# Side-chain replacements in a minibinder against a DUF1330 protein

Target, a bacterial DUF1330 domain-containing protein: MSAFLIFHGTIIDADKFSEYAQAVPATLSPFDGSITLRGKADSVLCGKHQHAIIASLRFPDLQSAHGWYHSPAYQALIPKRDQAADFTVISYEALD

Starting binder, 64 residues: SLEELLRRLEERLAELKARMNRIYQRWKAGGFKSDRAPGETMEPYATQASAVRAAIRRVRRLLA

The site on the target combines helix and loop. One side is formed by Ser29, Pro30, Phe31 and Asp32. Nearby, Asp61 leads into a helix that presents Gln63, Ser64, His66, Gly67 and His70, followed by Ser71, Pro72 and Ala73. All structures and binding outcomes described here come from computer prediction, and none has been measured.

In the starting design, the binder's first helix places Met20, Asn21, Tyr24 and Trp27 along the target helix. The second runs from the target's His70 and Pro72 across Phe31 to Asp32. Each variant is built on and compared with the reference, meaning the best design so far.

## M42D

With M42D in this binder, predicted binding goes down. Met42, in the second helix, lies against the target's Gln63 and Gly67, and with aspartate there the model cannot place the binder confidently. Glycine has no side chain and leaves room for a nonpolar group to approach the helix. A short carboxylate probably covers that surface poorly and is costly to remove from water.

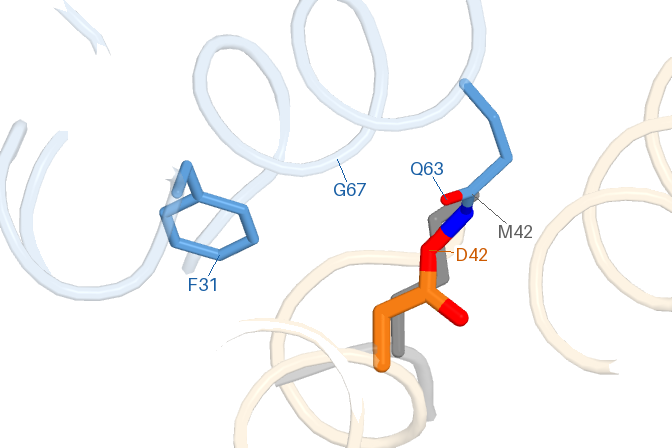
M42D near the target's Phe31, Gln63 and Gly67, with the old side chain in gray, the new one in orange and target residues in blue. Each close-up shows one of several predicted models, with close polar atoms joined by dashes; the text counts only contacts that most of the models share.

## R53L

Per the model, R53L probably lowers affinity. Arg53, farther along the second helix, forms salt bridges with the target's Asp32 and Asp61 and touches Pro60. The leucine variant has no dependable bound arrangement. Leucine offers neither the reach nor the positive charge that suits these acidic loops, which likely explains the decline.

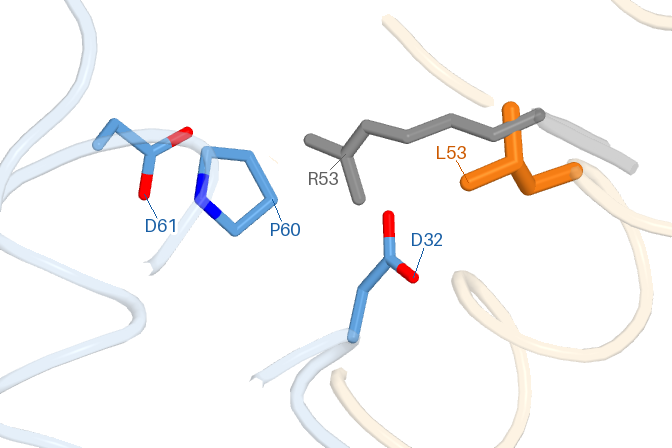
R53L with the target's Asp32, Pro60 and Asp61.

## Y24W + A46L

Y24W + A46L likely makes a looser binder than the reference. In the first helix, Tyr24 rests on the target's Leu62, Gln63 and His66, while Ala46 in the second meets Phe31. Both replacements add bulk, and the resulting complex is uncertain. Crowding is plausible, but it cannot be assigned to either position.

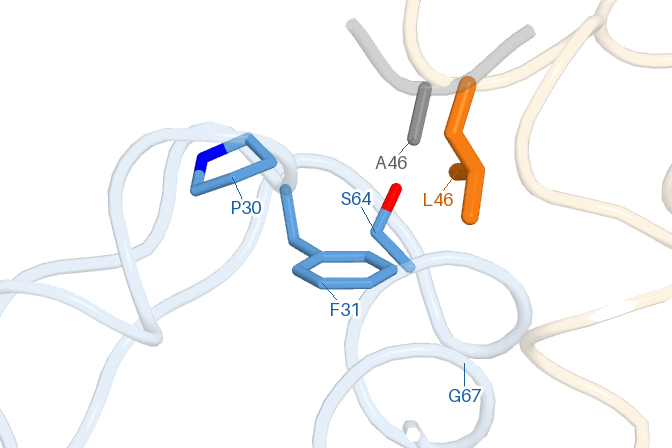
A46L with the target's Pro30, Phe31, Ser64 and Gly67.

## P38F + M42L

The P38F + M42L variant is predicted to perform better than the reference. Pro38 touches the target's His70, whereas Phe38 spreads over His66, Gly67 and His70. Leu42 keeps methionine's contact with Gly67 but gives up Gln63. Elsewhere, the binder's Asp35 reaches His70, and its Ser50 hydrogen bonds to the backbone of the target's Ser29.

A flat ring seems well suited to the opening over Gly67, although the two replacements are not tested separately. Both are carried forward.

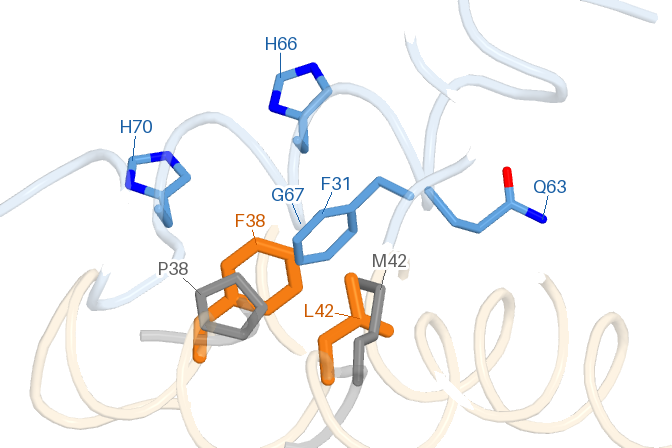
P38F + M42L with the target's Phe31, Gln63, His66, Gly67 and His70.

## Y24K

All told, the Y24K variant is expected to bind much more strongly. Where tyrosine lies against the target helix, Lys24 forms a salt bridge with the target's Asp61 and a hydrogen bond with Ser64, while still touching Gln63. Lysine's long chain can cover Gln63 and deliver a charged tip to polar partners, a likely source of the gain.

The surrounding interface also adjusts. The binder's Trp27 and Lys28 meet Gln63, and its Arg36 meets Gln75. Contacts of Met20 with Gln63, Phe38 with His70 and Leu42 with Gly67 disappear. This variant becomes the reference.

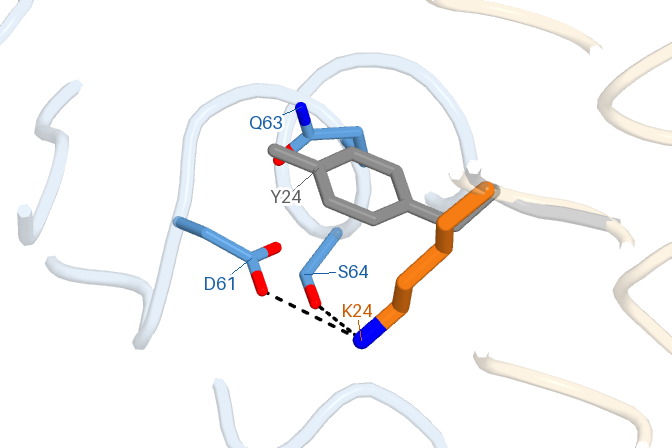
Y24K with the target's Asp61, Gln63 and Ser64, the old binder superimposed on the new pose.

## G39K + R53Q

Make G39K + R53Q, and computed binding drops sharply. The binder's Gly39 only grazes the target's Gly67, His70, Ser71 and Pro72, and Arg53 now pairs with Asp32. No trustworthy complex emerges for the variant. Lysine may not fit where glycine sits so near the target, and neutral glutamine cannot preserve the salt bridge. Either could account for the loss.

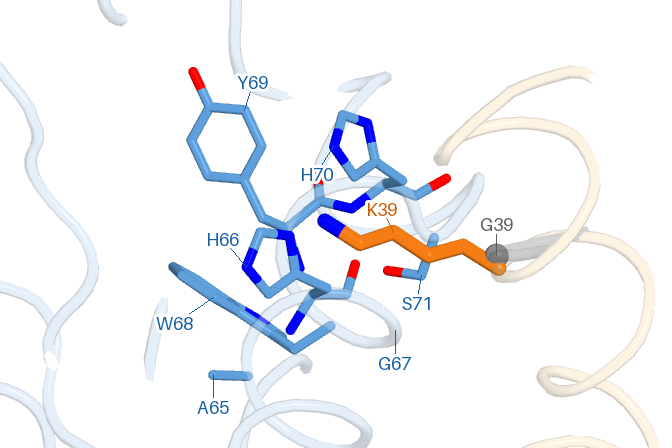
G39K beside target residues Ala65 through Ser71, the variant superimposed on the earlier design's pose.

## A46V

According to the model, A46V probably reduces affinity greatly. The methyl group of Ala46 sits against the target's Pro30 and Phe31, and valine leaves the binder without a well-defined placement. Since both residues are nonpolar and nothing else changes, shape is the likely cause. Valine branches right beside the backbone, where there may be little spare room.

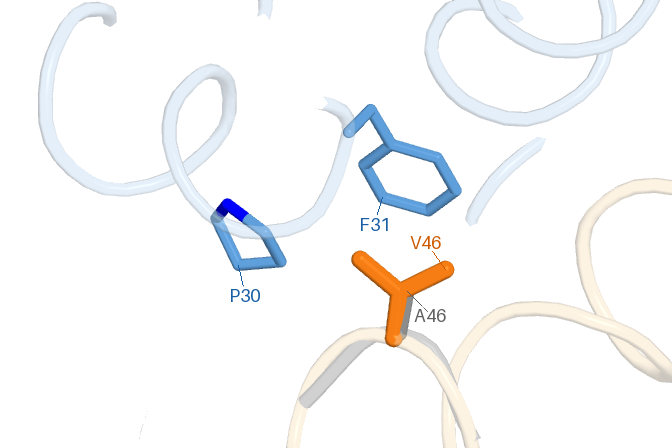
A46V with the target's Pro30 and Phe31, the variant superimposed on the earlier design's pose.

## F38E + A46I

F38E + A46I likely makes the binder far looser. Phe38 covers the target's Gln63, His66 and Gly67 in the reference, and glutamate exchanges that ring for a charge. Isoleucine brings a still larger branched group than valine to Pro30 and Phe31. The model settles on no convincing complex, and both replacements may contribute.

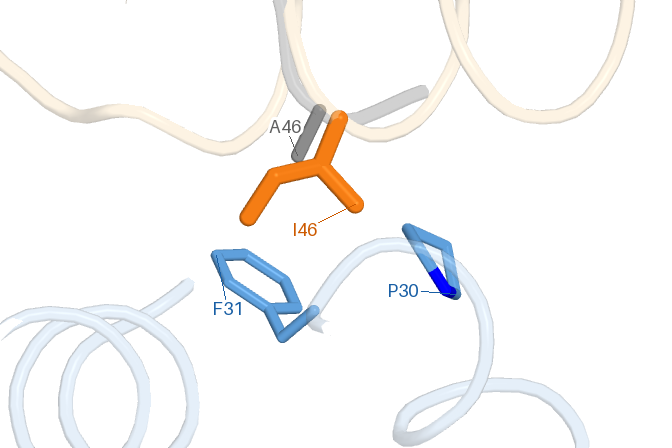
A46I with the target's Pro30 and Phe31, the variant superimposed on the earlier design's pose.

## F38V

The F38V variant performs far worse than the reference in the prediction. Valine keeps the position nonpolar, yet the binder no longer docks reliably. It is probably too short to span the target's Gln63, His66 and Gly67 as phenylalanine does, so hydrophobic character alone appears insufficient.

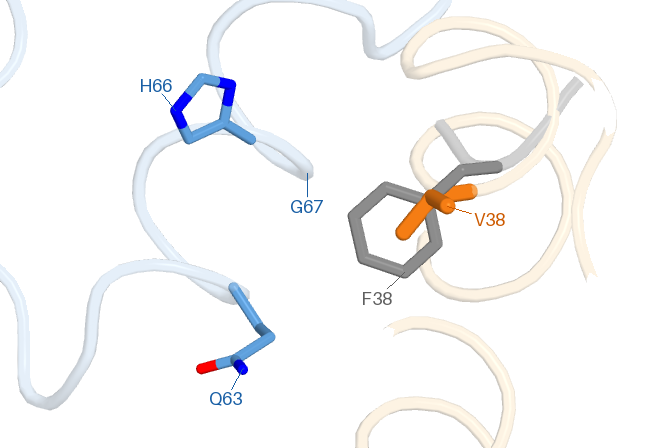
F38V with the target's Gln63, His66 and Gly67.

## F38Q

Overall, the F38Q variant is modelled to bind much more weakly. Glutamine reaches farther than valine and can form hydrogen bonds, but it too gives an uncertain complex. Taken with valine and glutamate, this suggests that the patch around the target's Gly67 favors a broad, flat, nonpolar side chain.

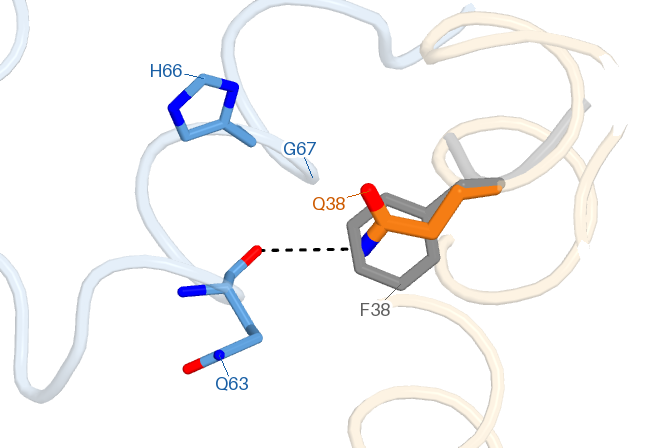
F38Q with the target's Gln63, His66 and Gly67.

## E43Y

With E43Y, predicted binding falls steeply. Glu43, in the second helix, lies against the target's Phe31, Ser71 and Pro72 and hydrogen bonds to the backbone of Ala73. The tyrosine variant finds no secure placement. A carboxylate is well suited to accept a hydrogen bond from a backbone NH near the start of a helix, and a bulky ring probably cannot reproduce that geometry.

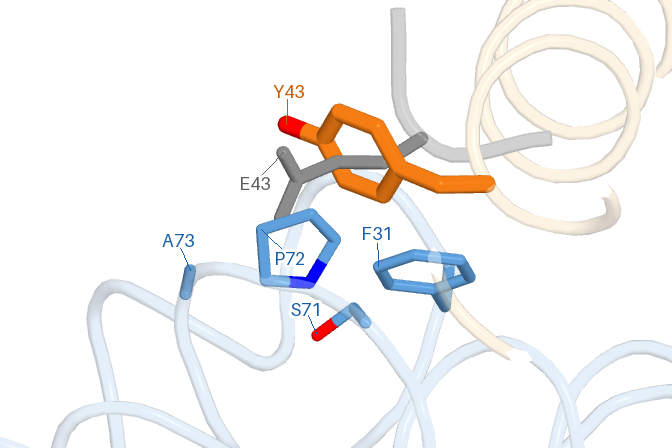
E43Y with the target's Phe31, Ser71, Pro72 and Ala73.

## W27Y + T47V

Per the model, W27Y + T47V probably boosts affinity. Trp27 rests on the target's Gln63 and His66. Tyr27 gives up Gln63 but stays against His66 and adds a hydrogen bond to it. In the second helix, Thr47 only brushes the target's Pro30, whereas Val47 settles against it.

Tyrosine offers histidine both a ring and a polar partner, and valine exchanges a hydroxyl for a methyl beside a nonpolar proline. Either may help, and both enter the reference.

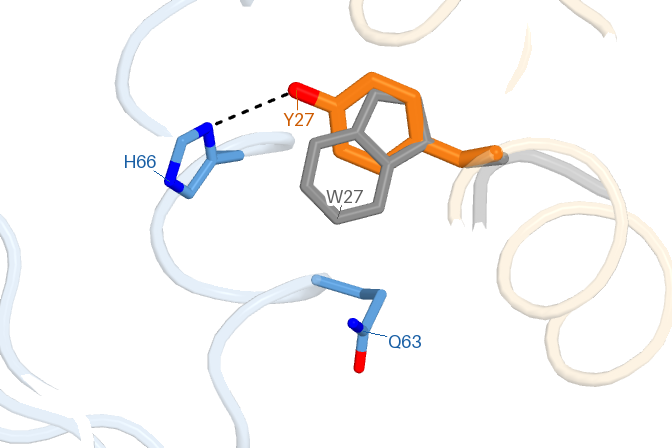
W27Y with the target's Gln63 and His66.

## Y27E + A46V

Relative to the reference, Y27E + A46V likely gives a much looser binder. Glutamate removes the ring that meets the target's His66, and valine again enlarges the side chain facing Pro30 and Phe31. The bound arrangement is unresolved. Because A46V alone is so damaging in the previous reference, this result says little about position 27.

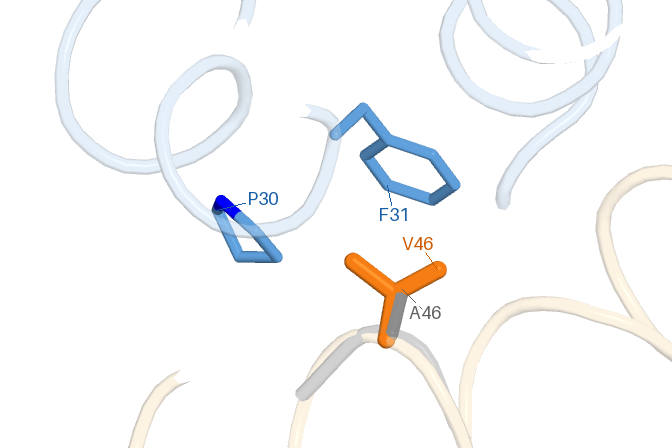
A46V with the target's Pro30 and Phe31, the variant superimposed on the earlier design's pose.

## D35S + E43D

The D35S + E43D variant is computed to perform far worse than the reference. Ser35 touches the target's His70 just as aspartate does. Asp43 retains Pro72 but loses Phe31, Ser71 and the hydrogen bond to Ala73. The binder's Glu40 also leaves Pro72, and its Val47 leaves Pro30.

Aspartate has glutamate's charge but is one methylene shorter. The lost contacts suggest that reach matters at position 43, though a contribution from D35S is not excluded.

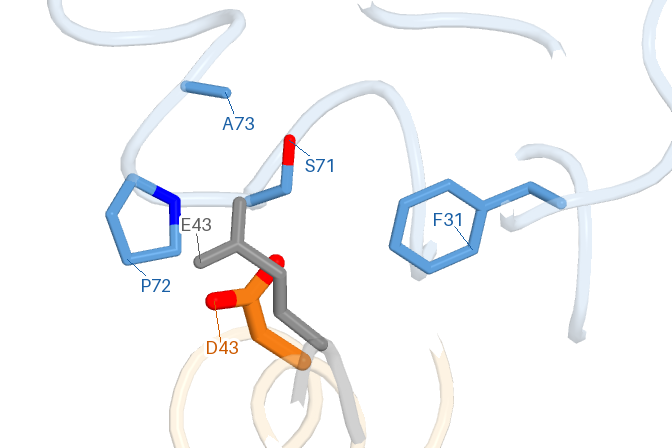
E43D with the target's Phe31, Ser71, Pro72 and Ala73.

## E40D + E43D

All told, E40D + E43D is predicted to bind far more weakly. In the reference, both glutamates touch the target's Pro72, and Glu43 also reaches the Ala73 backbone. Neither aspartate maintains contact with the target, and the binder adopts a different pose. Net charge is unchanged, which points to side-chain length, although the separate role of position 40 remains open.

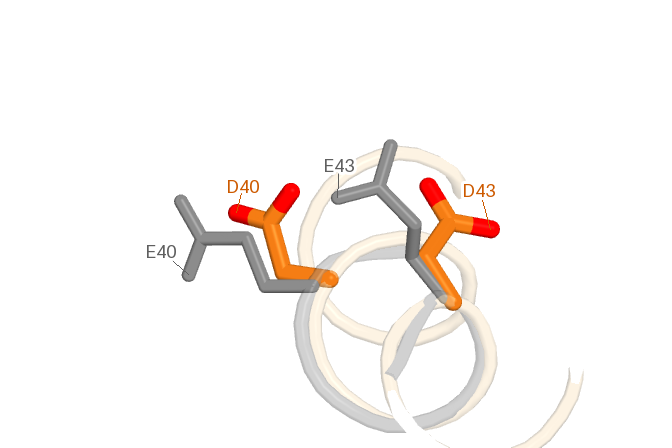
E40D + E43D, the old binder superimposed on the new pose, with no target residue near enough to be drawn.

## D35I

If D35I is made, expected binding goes down. Asp35, early in the second helix, touches the target's His70. Ile35 touches both His66 and His70, and the binder's Arg36 gains a hydrogen bond to Gln75. These added contacts do not explain the decline. One possibility is that a polar residue better suits this edge of the interface.

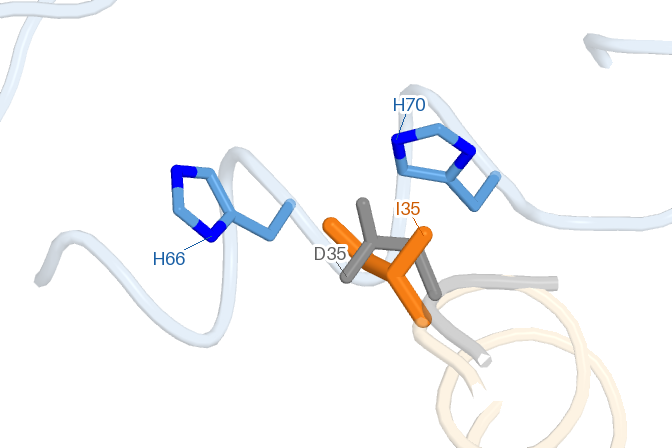
D35I with the target's His66 and His70.

## K28V + A46H

By the model's account, K28V + A46H probably lowers affinity substantially. Val28, in the first helix, keeps lysine's contact with the target's Gln63. His46 still meets Pro30 and Phe31 and adds a hydrogen bond to the Pro30 backbone. The contacts alone give no reason for the loss. It fits the poor showing of other larger residues at position 46, but removing Lys28 may also matter.

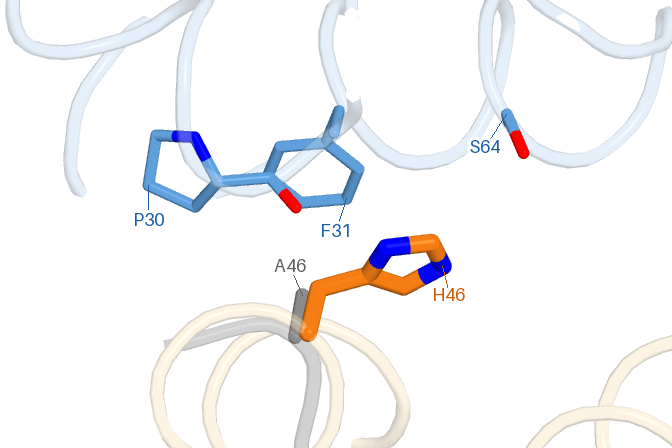
A46H with the target's Pro30, Phe31 and Ser64.

## K24N + E43I

K24N + E43I likely makes the binder much looser, and the model offers no credible complex. Asparagine is shorter than Lys24 and uncharged, so it cannot keep the salt bridge to the target's Asp61. Isoleucine has no side-chain acceptor for the Ala73 backbone. Polar anchors on both binder helices go at once, and their effects cannot be separated.

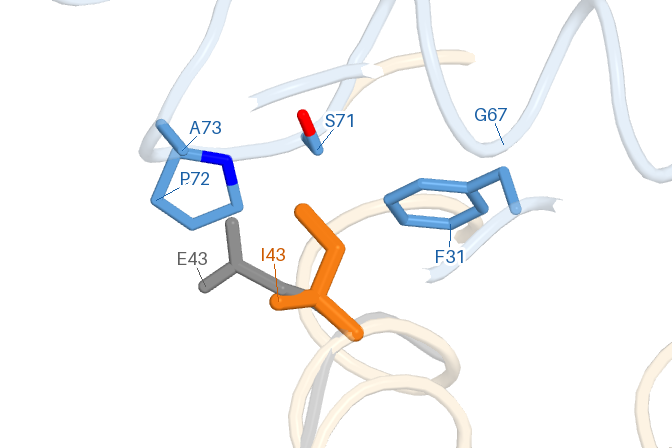
E43I with the target's Phe31, Gly67, Ser71, Pro72 and Ala73, the variant superimposed on the earlier design's pose.

## D35Q + E43L

The D35Q + E43L variant is predicted to fare far worse than the reference. Glutamine removes the charge beside the target's His70. Leucine could in principle lie against Phe31 and Pro72, but it cannot make the hydrogen bond of Glu43 to Ala73. The binder's placement becomes uncertain, consistent with a need for glutamate at 43, though D35Q may share responsibility.

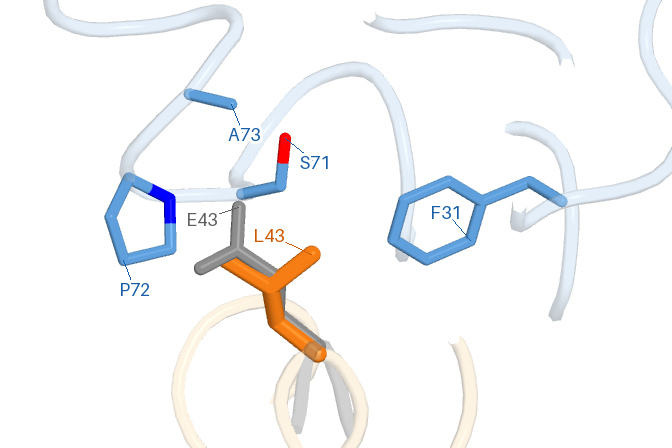
E43L with the target's Phe31, Ser71, Pro72 and Ala73, the variant superimposed on the earlier design's pose.

## The final design and what the target favors

The best design overall carries Y24K + W27Y + P38F + M42L + T47V. It is predicted to bind far better than the starting binder, with a confidently modelled interface.

Final binder: SLEELLRRLEERLAELKARMNRIKQRYKAGGFKSDRAFGETLEPYAVQASAVRAAIRRVRRLLA

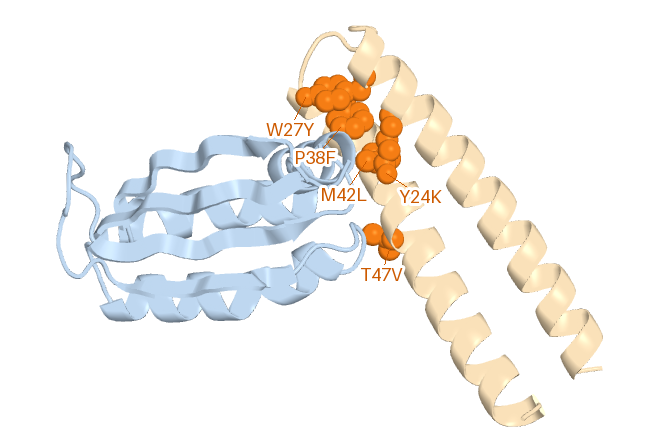
The whole final complex, with the target in pale blue, the binder in pale orange and side chains that differ from the start as orange spheres.

The predictions favor long, charged side chains at the binder's polar anchors: Lys24 for the target's Asp61 and Ser64, Arg53 for Asp32, and Glu43 for the Ala73 backbone. Between them, they favor a broad aromatic ring at position 38 over Gln63, His66 and Gly67, and a small alanine at 46 against Pro30 and Phe31. Tyr27 against the target's His66, Leu42 against Phe31 and Val47 against Pro30 complete the fit, though each arrives in a pair and none is shown to help alone. At the edges, the binder's Lys28, Asp35, Glu40 and Ser50 meet Gln63, His70, Pro72 and Pro30, respectively.

The predictions argue against enlarging Ala46, trading Phe38 for a smaller or polar residue, shortening or replacing Glu43, and removing the positive charge at 24 or 53. They also disfavor aspartate at 42 and isoleucine at 35. Additional contacts do not by themselves improve predicted binding, and the favored side chains are those whose length, shape and charge match their particular patch of the target.